# Mutating a minibinder against a HIRAN domain

The surface covered by this binder lay on a HIRAN domain-containing protein from Zavarzinia. It comprised an exposed strand edge, a largely hydrophobic sheet face beside it, and a neighbouring loop carrying charged residues. All structures and outcomes here were computed rather than measured, and real binding may differ.

Target sequence: MRNVDGSSRQQILTRCRAGDPVELRPEPTNPHDSNAVAVYVSGRQVGYVSRQKAPRILRDIECSRIIFVSVYKVSGGTKEKPSRGIVLYVAVRA

Starting binder, 92 residues: MRRYRLIFEKTINFDAKGEEYELYIYVFAPEEGGETVYLVLLEPDDDEDEVDAEFRFRNTSAERAKRFALNLAEAIIKQGILPADVNFYILE

The binder's strand 5 paired with the target's edge from Leu88 to Val92. Its helix 1 crossed target Ile67 and Phe68 and reached the target loop from Arg17 to Pro21, while its strand 4 rested on target Tyr89. Every mutation was made in the binder, starting from the best design so far, called the baseline.

Mutant 1. Tyr4Arg/Asn71Arg changed a loop residue with no lasting target contact and a helix residue lying against target Phe68. The predicted effect on affinity was beneficial, and both mutations entered the baseline. Arg71 kept that contact, reached target Pro21 and hydrogen-bonded to the backbone of target Gly19, while Arg4 made no stable contact. Longer reach at 71 was the likelier explanation, although neither mutation was tested alone.

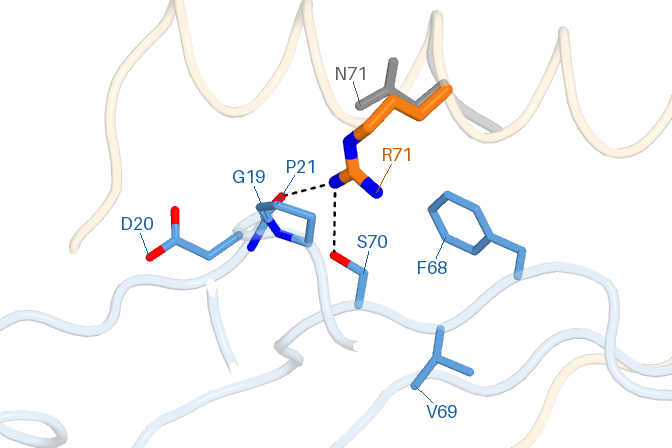
Asn71Arg, with the old side chain gray, the new one orange, and target residues including Gly19, Pro21 and Phe68 blue. In every panel, a dashed line is a polar contact in that particular model; the text follows the consensus of the predictions, so the two can differ.

Mutant 2. Phe57Tyr/Arg64His replaced a strand 4 residue touching target Ala18 and Tyr89, and a helix residue that lay against target Arg17 and salt-bridged target Asp20. This was predicted to be a far weaker binder and was discarded. Tyr57 moved to target Tyr72, His64 formed no salt bridge, and binder Thr60 lost its hydrogen bond to the backbone of target Ala18. Histidine, shorter and mostly neutral, probably made a poor partner for aspartate.

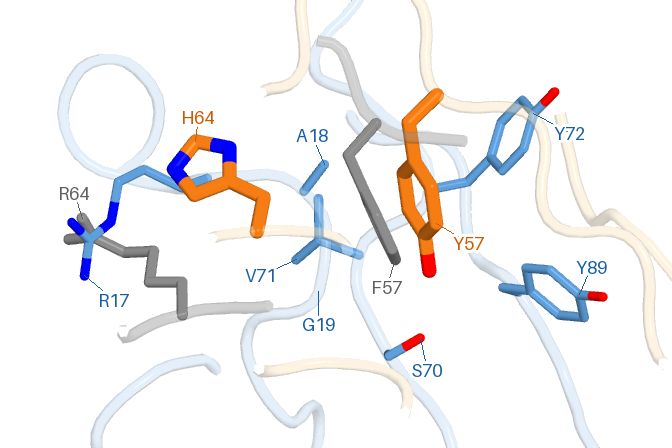
Phe57Tyr/Arg64His near target Arg17, Ala18, Tyr72 and Tyr89.

Mutant 3. Phe57Ser/Arg64Lys/Arg71Leu/Gln79Tyr altered three residues contacting the target loop, plus a helix glutamine that touched target Ile67 and hydrogen-bonded to target Arg93. Here the mutations sharply lowered predicted binding and were dropped. The salt bridge and the hydrogen bonds from binder positions 60, 71 and 79 disappeared, and Ser57 only grazed target Tyr72. Several losses probably added up.

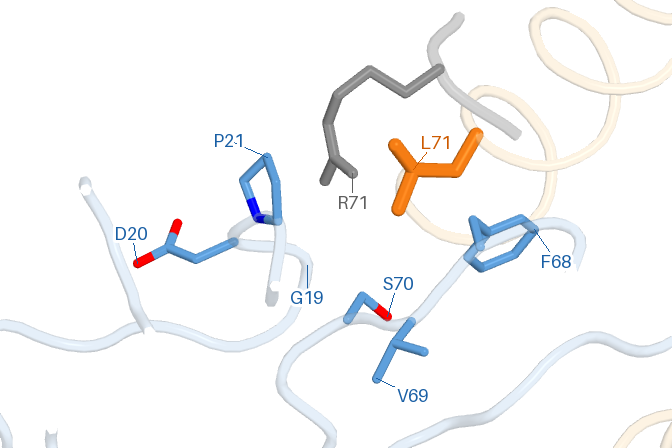
Arg71Leu near target Gly19, Pro21 and Phe68.

Mutant 4. Arg58Tyr/Ala75Asn/Asp85Val changed a loop residue skimming target Ala18, a helix alanine against target Phe68, and a loop residue whose backbone bonded to target Ala94. With these built in, the target was expected to find the binder a far looser partner, so the baseline stood. No reliable bound arrangement emerged. Polar Asn75 may have fitted poorly against the aromatic ring, but there were no contacts to confirm this.

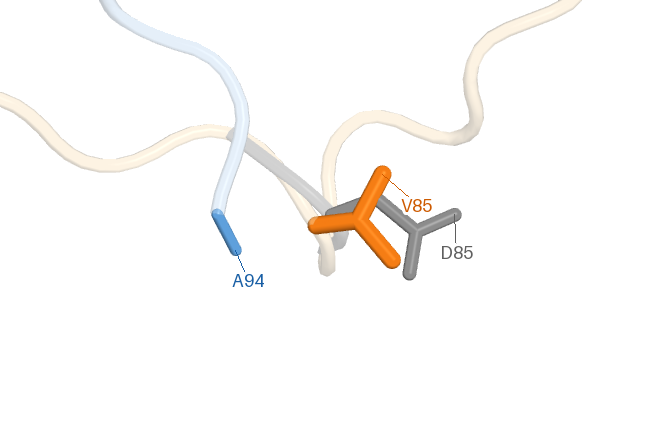
Asp85Val beside target Ala94.

Mutant 5. Phe55Tyr/Arg56Lys/Arg64Met/Asn87Tyr altered two strand 4 residues near target Tyr89, the salt-bridging arginine, and a strand 5 residue paired with target Val92. When these were introduced, predicted binding declined steeply, and none was kept. Tyr87 added packing on target Val92, Arg93 and Ala94, and binder Arg67 took over the salt bridge, but binder Phe57 and Thr60 both left target Ala18. The gains apparently could not offset a disturbed hold on the loop.

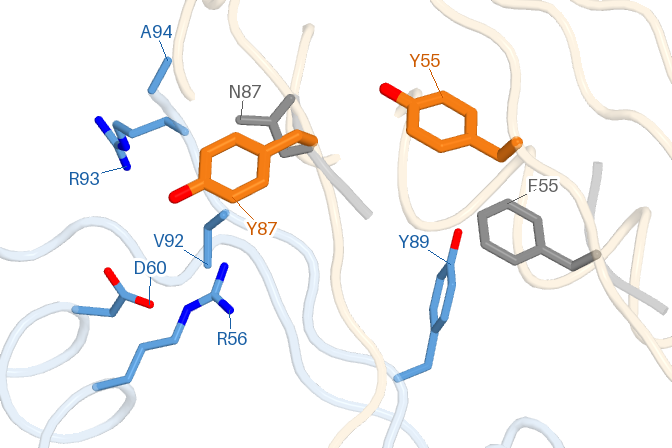
Asn87Tyr/Phe55Tyr with target Tyr89, Val92, Arg93 and Ala94.

Mutant 6. Phe57Lys/Ile81Phe replaced the ring touching target Ala18 and Tyr89 and a loop residue against target Arg93. The takeaway was that modelled binding deteriorated greatly, leaving the baseline unchanged. The binder could not be placed with confidence. Putting a charge into the nonpolar contact at 57 was one plausible cause.

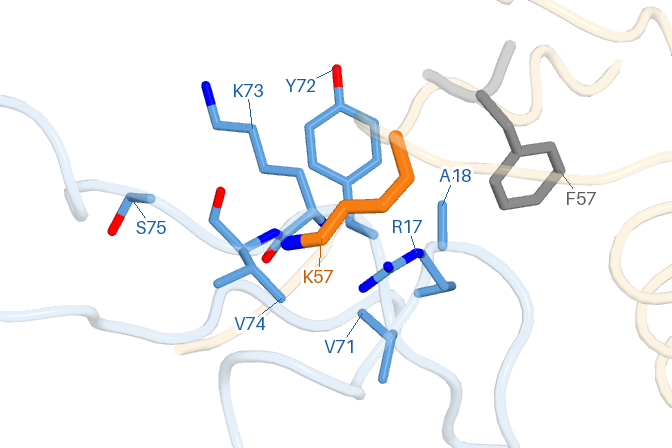
Phe57Lys, overlaid on the earlier design's pose, near target Arg17, Ala18 and Tyr72.

Mutant 7. Phe55Trp/Leu91Arg changed a ring resting on target Tyr89 and a strand 5 leucine nestled among target Val49, Lys53, Ile57, Leu88 and Val90. The computed effect on affinity was strongly detrimental, and the pair was rejected. The complex had no dependable geometry. Arginine probably suited that mostly hydrophobic pocket badly, though the bulkier tryptophan may also have contributed.

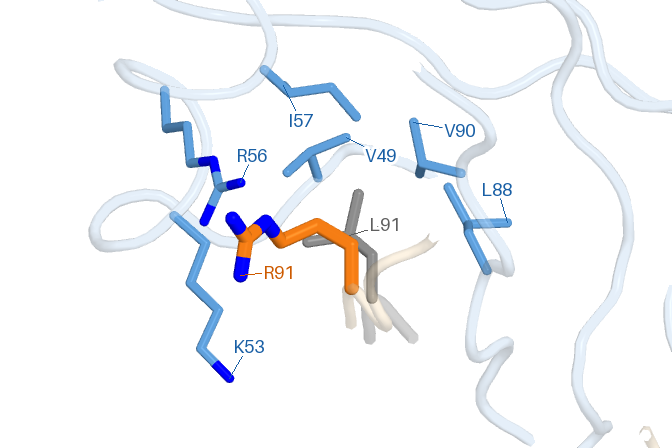
Leu91Arg among target Val49, Lys53, Ile57, Leu88 and Val90.

Mutant 8. Ile81Leu/Tyr89Met/Glu92Asn changed the loop contact with target Arg93, a strand 5 tyrosine against target Ile57, Val90 and Val92, and the terminal residue against target Val87. This was predicted to be a stronger binder and became the baseline. Met89 kept the backbone pairing and both valine contacts but left target Ile57, while Leu81 and Asn92 retained their partners. The contacts did not explain the gain, although flexible methionine may have fitted the edge more easily.

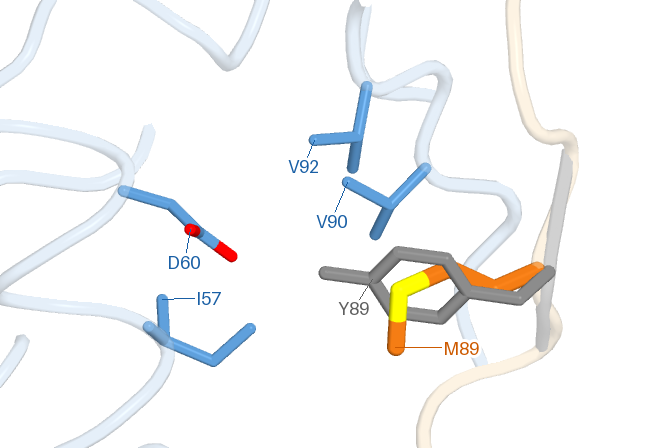
Tyr89Met near target Ile57, Asp60, Val90 and Val92.

Mutant 9. Val51Pro/Phe57Leu altered a loop residue outside the interface and the ring then touching target Ala18, Gly19 and Tyr89. Here the pair raised predicted binding and was carried forward. Leu57 still touched target Ala18 and Tyr89, suggesting that a nonpolar side chain sufficed without a ring. Pro51 made no lasting contact but may have stiffened its loop.

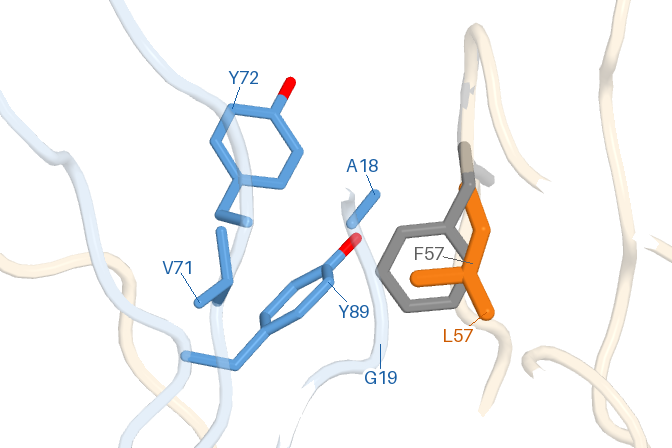
Phe57Leu near target Ala18, Gly19, Tyr72 and Tyr89.

Mutant 10. Glu20Asp/Gly33Asp/Gln79Asn changed two noncontacting residues and the helix glutamine against target Ile67. The target was expected to find this an essentially unchanged partner, and the baseline stayed. Asn79 still reached target Ile67, now joined by binder Ala75, so the shorter amide seemed adequate.

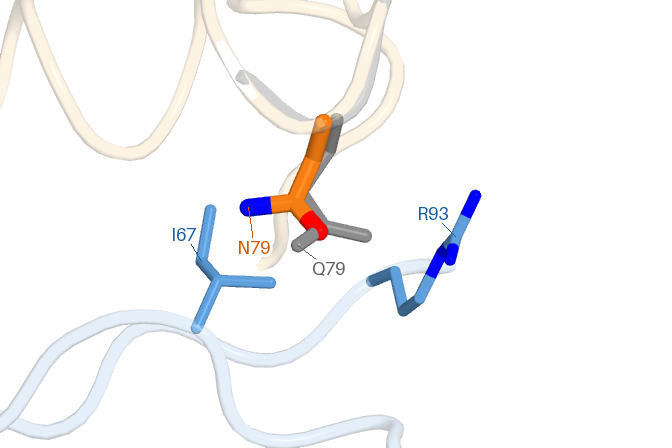
Gln79Asn beside target Ile67 and Arg93.

Mutant 11. Asn59Gly/Arg64Trp/Arg71Gln/Leu72Pro replaced a loop residue grazing target Arg17, both arginines holding the target loop, and a helix leucine against target Phe68. When these were introduced, computed binding fell sharply, and they were discarded. No trustworthy placement was found. Proline probably disrupted the helix, and tryptophan could not supply a salt bridge.

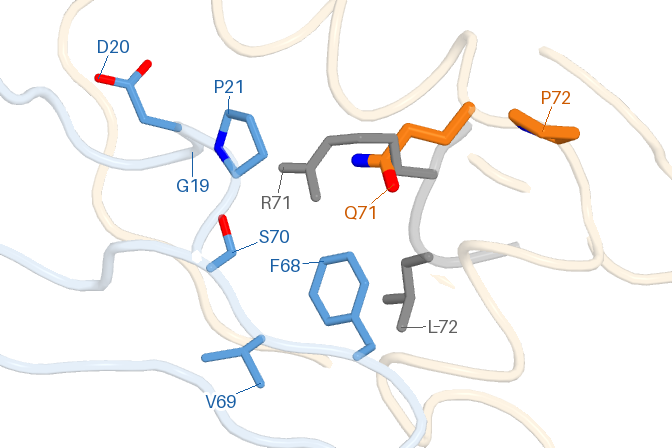
Arg71Gln/Leu72Pro, overlaid on the earlier design's pose, near target Gly19, Pro21 and Phe68.

Mutant 12. Phe55His/Arg56Gln/Phe68Ser/Ala75Ser changed two strand residues contacting target Tyr89 and two helix residues against target Phe68. The binder's own Phe68 also touched target Gly19, Ser70 and Tyr89. In short, predicted binding deteriorated severely, and the baseline remained. The bound arrangement was uncertain, but small, polar Ser68 would probably have left much of the sheet face uncovered.

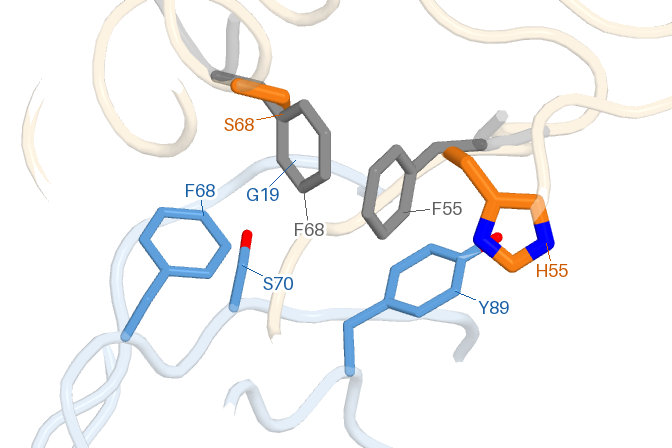
Phe68Ser/Phe55His, overlaid on the earlier design's pose, with target Gly19, Phe68, Ser70 and Tyr89.

Mutant 13. Ile12Leu/Arg67Ser altered residues in strand 1 and helix 1, neither in sustained contact with the target. No appreciable effect on affinity was expected, and neither was kept. The replacements also made no stable contacts, which probably explained the indifference.

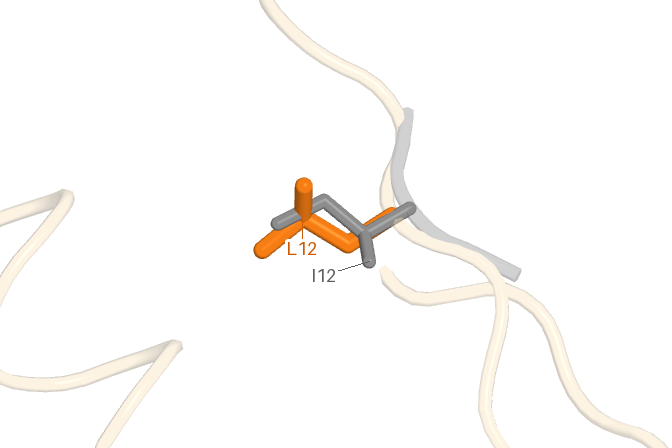
Ile12Leu, with no target residue close enough to be drawn.

Mutant 14. Arg64Lys/Ile76Met/Asn92Met changed the partner of target Asp20, a helix residue skimming target Ile67, and the terminal contact with target Val87. This was modelled as an about equally effective binder and was not adopted. Lys64 preserved the salt bridge, while both methionines touched the target only lightly. Lysine could apparently stand in for arginine, suggesting that it had not sunk mutant 3 by itself.

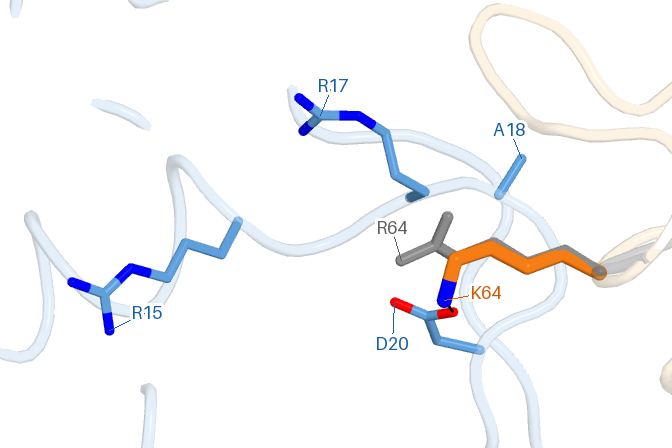
Arg64Lys near target Arg15, Arg17, Ala18 and Asp20.

Mutant 15. Phe55Glu/Met89Phe replaced the ring on target Tyr89 and the methionine on target Val90 and Val92. Here the pair greatly lowered predicted binding and was dropped. Phe89 gained contacts with target Arg56 and Ile57, but Glu55 found no steady partner, binder Arg56 lost its backbone hydrogen bond to target Tyr89, and binder Leu57 left target Ala18. Strand 4 seemed to have loosened, though the contacts did not reveal which mutation was responsible.

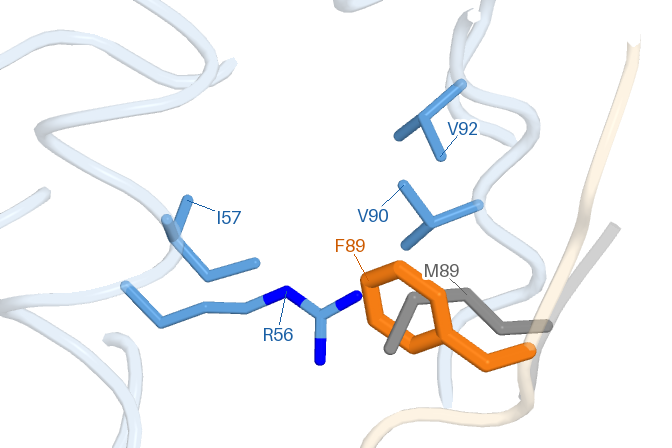
Met89Phe among target Arg56, Ile57, Val90 and Val92.

Mutant 16. Pro30Met/Leu41Lys/Phe55Glu/Gln79Asn changed two noncontacting strand residues, the ring on target Tyr89 and the glutamine on target Ile67. The target was expected to find this a tighter partner, and all four entered the baseline. Glu55 now packed against target Tyr89 and hydrogen-bonded to it, as a carboxylate can with a tyrosine hydroxyl. Binder Arg56 and Leu57 lost contact with that tyrosine, while binder Ala75, Asn87 and Phe88 gained packing. The new bond may have helped, but comparison with mutant 15 suggested that its formation depended on the accompanying mutations.

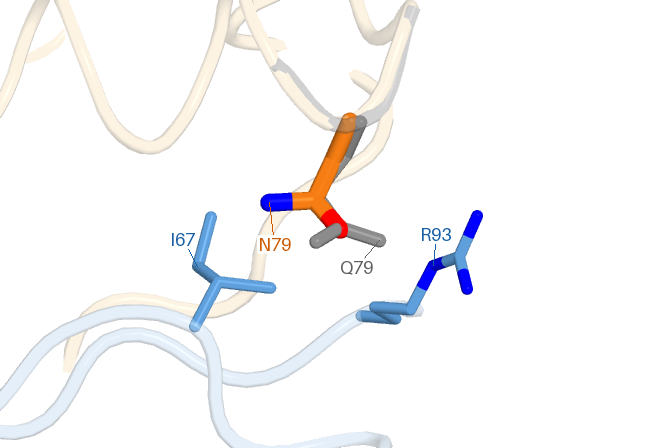
Gln79Asn with target Ile67 and Arg93.

Mutant 17. Arg64Ile/Arg71Lys/Asn87Asp replaced the partner of target Asp20, the arginine then hydrogen-bonded to target Gly19 and Ser70, and a strand residue contacting target Val92 and Ala94. When these were introduced, modelled binding declined steeply, so the baseline held. Asp87 kept its contacts, but Ile64 formed no salt bridge, Lys71 merely brushed the target, and binder Glu55 and Thr60 lost their hydrogen bonds. Losing both arginines was the likely cause.

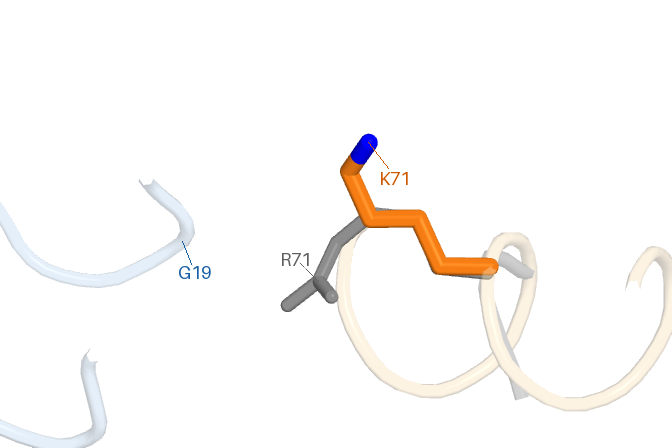
Arg71Lys near target Gly19, with the old binder overlaid on the new pose.

Mutant 18. Tyr24His/Glu31Arg/Asn87Asp changed two noncontacting strand 2 residues and the same asparagine beside target Val92 and Ala94. The upshot was that predicted binding held roughly steady, and none was retained. Asp87 left target Ala94 but kept the backbone pairing, which needs no particular side chain. This tolerance pointed further toward positions 64 and 71 as the trouble in mutant 17.

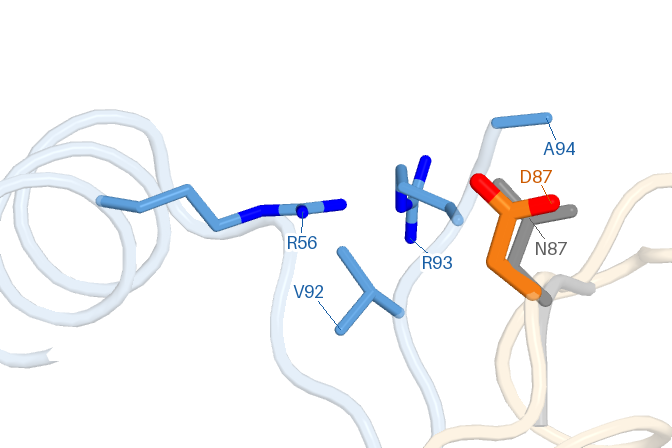
Asn87Asp near target Arg56, Val92, Arg93 and Ala94.

Mutant 19. Arg58His/Arg64Ile/Phe88Tyr altered a loop residue grazing target Ala18, the salt-bridging arginine, and a strand 5 ring on target Tyr89 and Ala91. The predicted effect on affinity was detrimental, and the mutant was set aside. His58 and Tyr88 kept the old contacts, whereas Ile64 touched target Arg17 and Gly19 without pairing with target Asp20. The missing charge probably mattered, and retaining binder Arg71 may have made the loss smaller than in mutant 17.

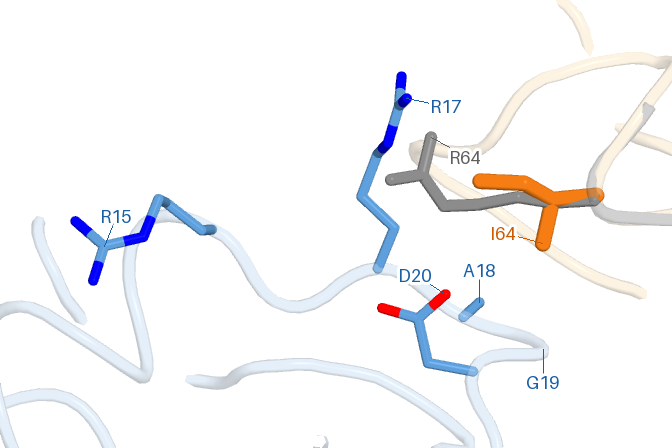
Arg64Ile near target Arg17, Gly19 and Asp20.

The best design was mutant 16, which had a confidently modelled interface and was predicted to bind far better than the start. It carried Tyr4Arg/Pro30Met/Leu41Lys/Val51Pro/Phe55Glu/Phe57Leu/Asn71Arg/Gln79Asn/Ile81Leu/Tyr89Met/Glu92Asn.

Final sequence: MRRRRLIFEKTINFDAKGEEYELYIYVFAMEEGGETVYLVKLEPDDDEDEPDAEERLRNTSAERAKRFALRLAEAIIKNGLLPADVNFMILN

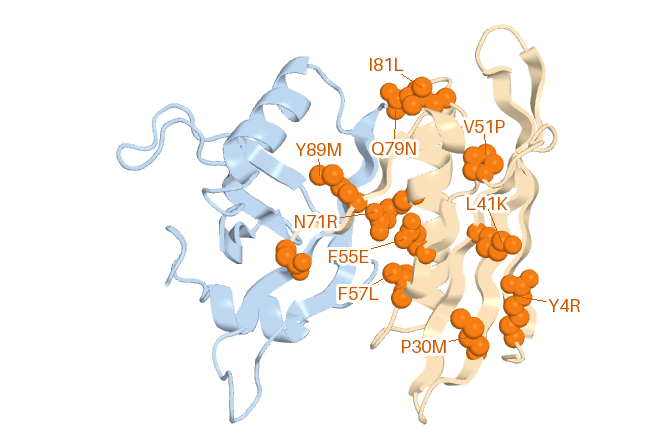
The final complex, with the target pale blue, the binder pale orange, and side chains that differ from the start as orange spheres.

Along the target's strand edge, the predictions favored backbone pairing through binder positions 85, 87, 89 and 91, with methionine at 89 and leucine in the hydrophobic pocket at 91. Over the sheet face, they favored nonpolar packing from binder Phe68, Leu72 and Ala75, with glutamate at 55 acceptable where it could reach target Tyr89. At the target loop, they favored a binder with nonpolar Leu57, Thr60 bonded to target Ala18, a positive charge at 64 facing target Asp20, and a long arginine at 71 reaching target Gly19.

Because mutations came in groups, these individual preferences remained inferences. With that caution, the predictions argued against polar or charged residues at binder position 57, an uncharged residue at 64, polar replacements at 68 and 75, proline within the helix, and a charge at 91.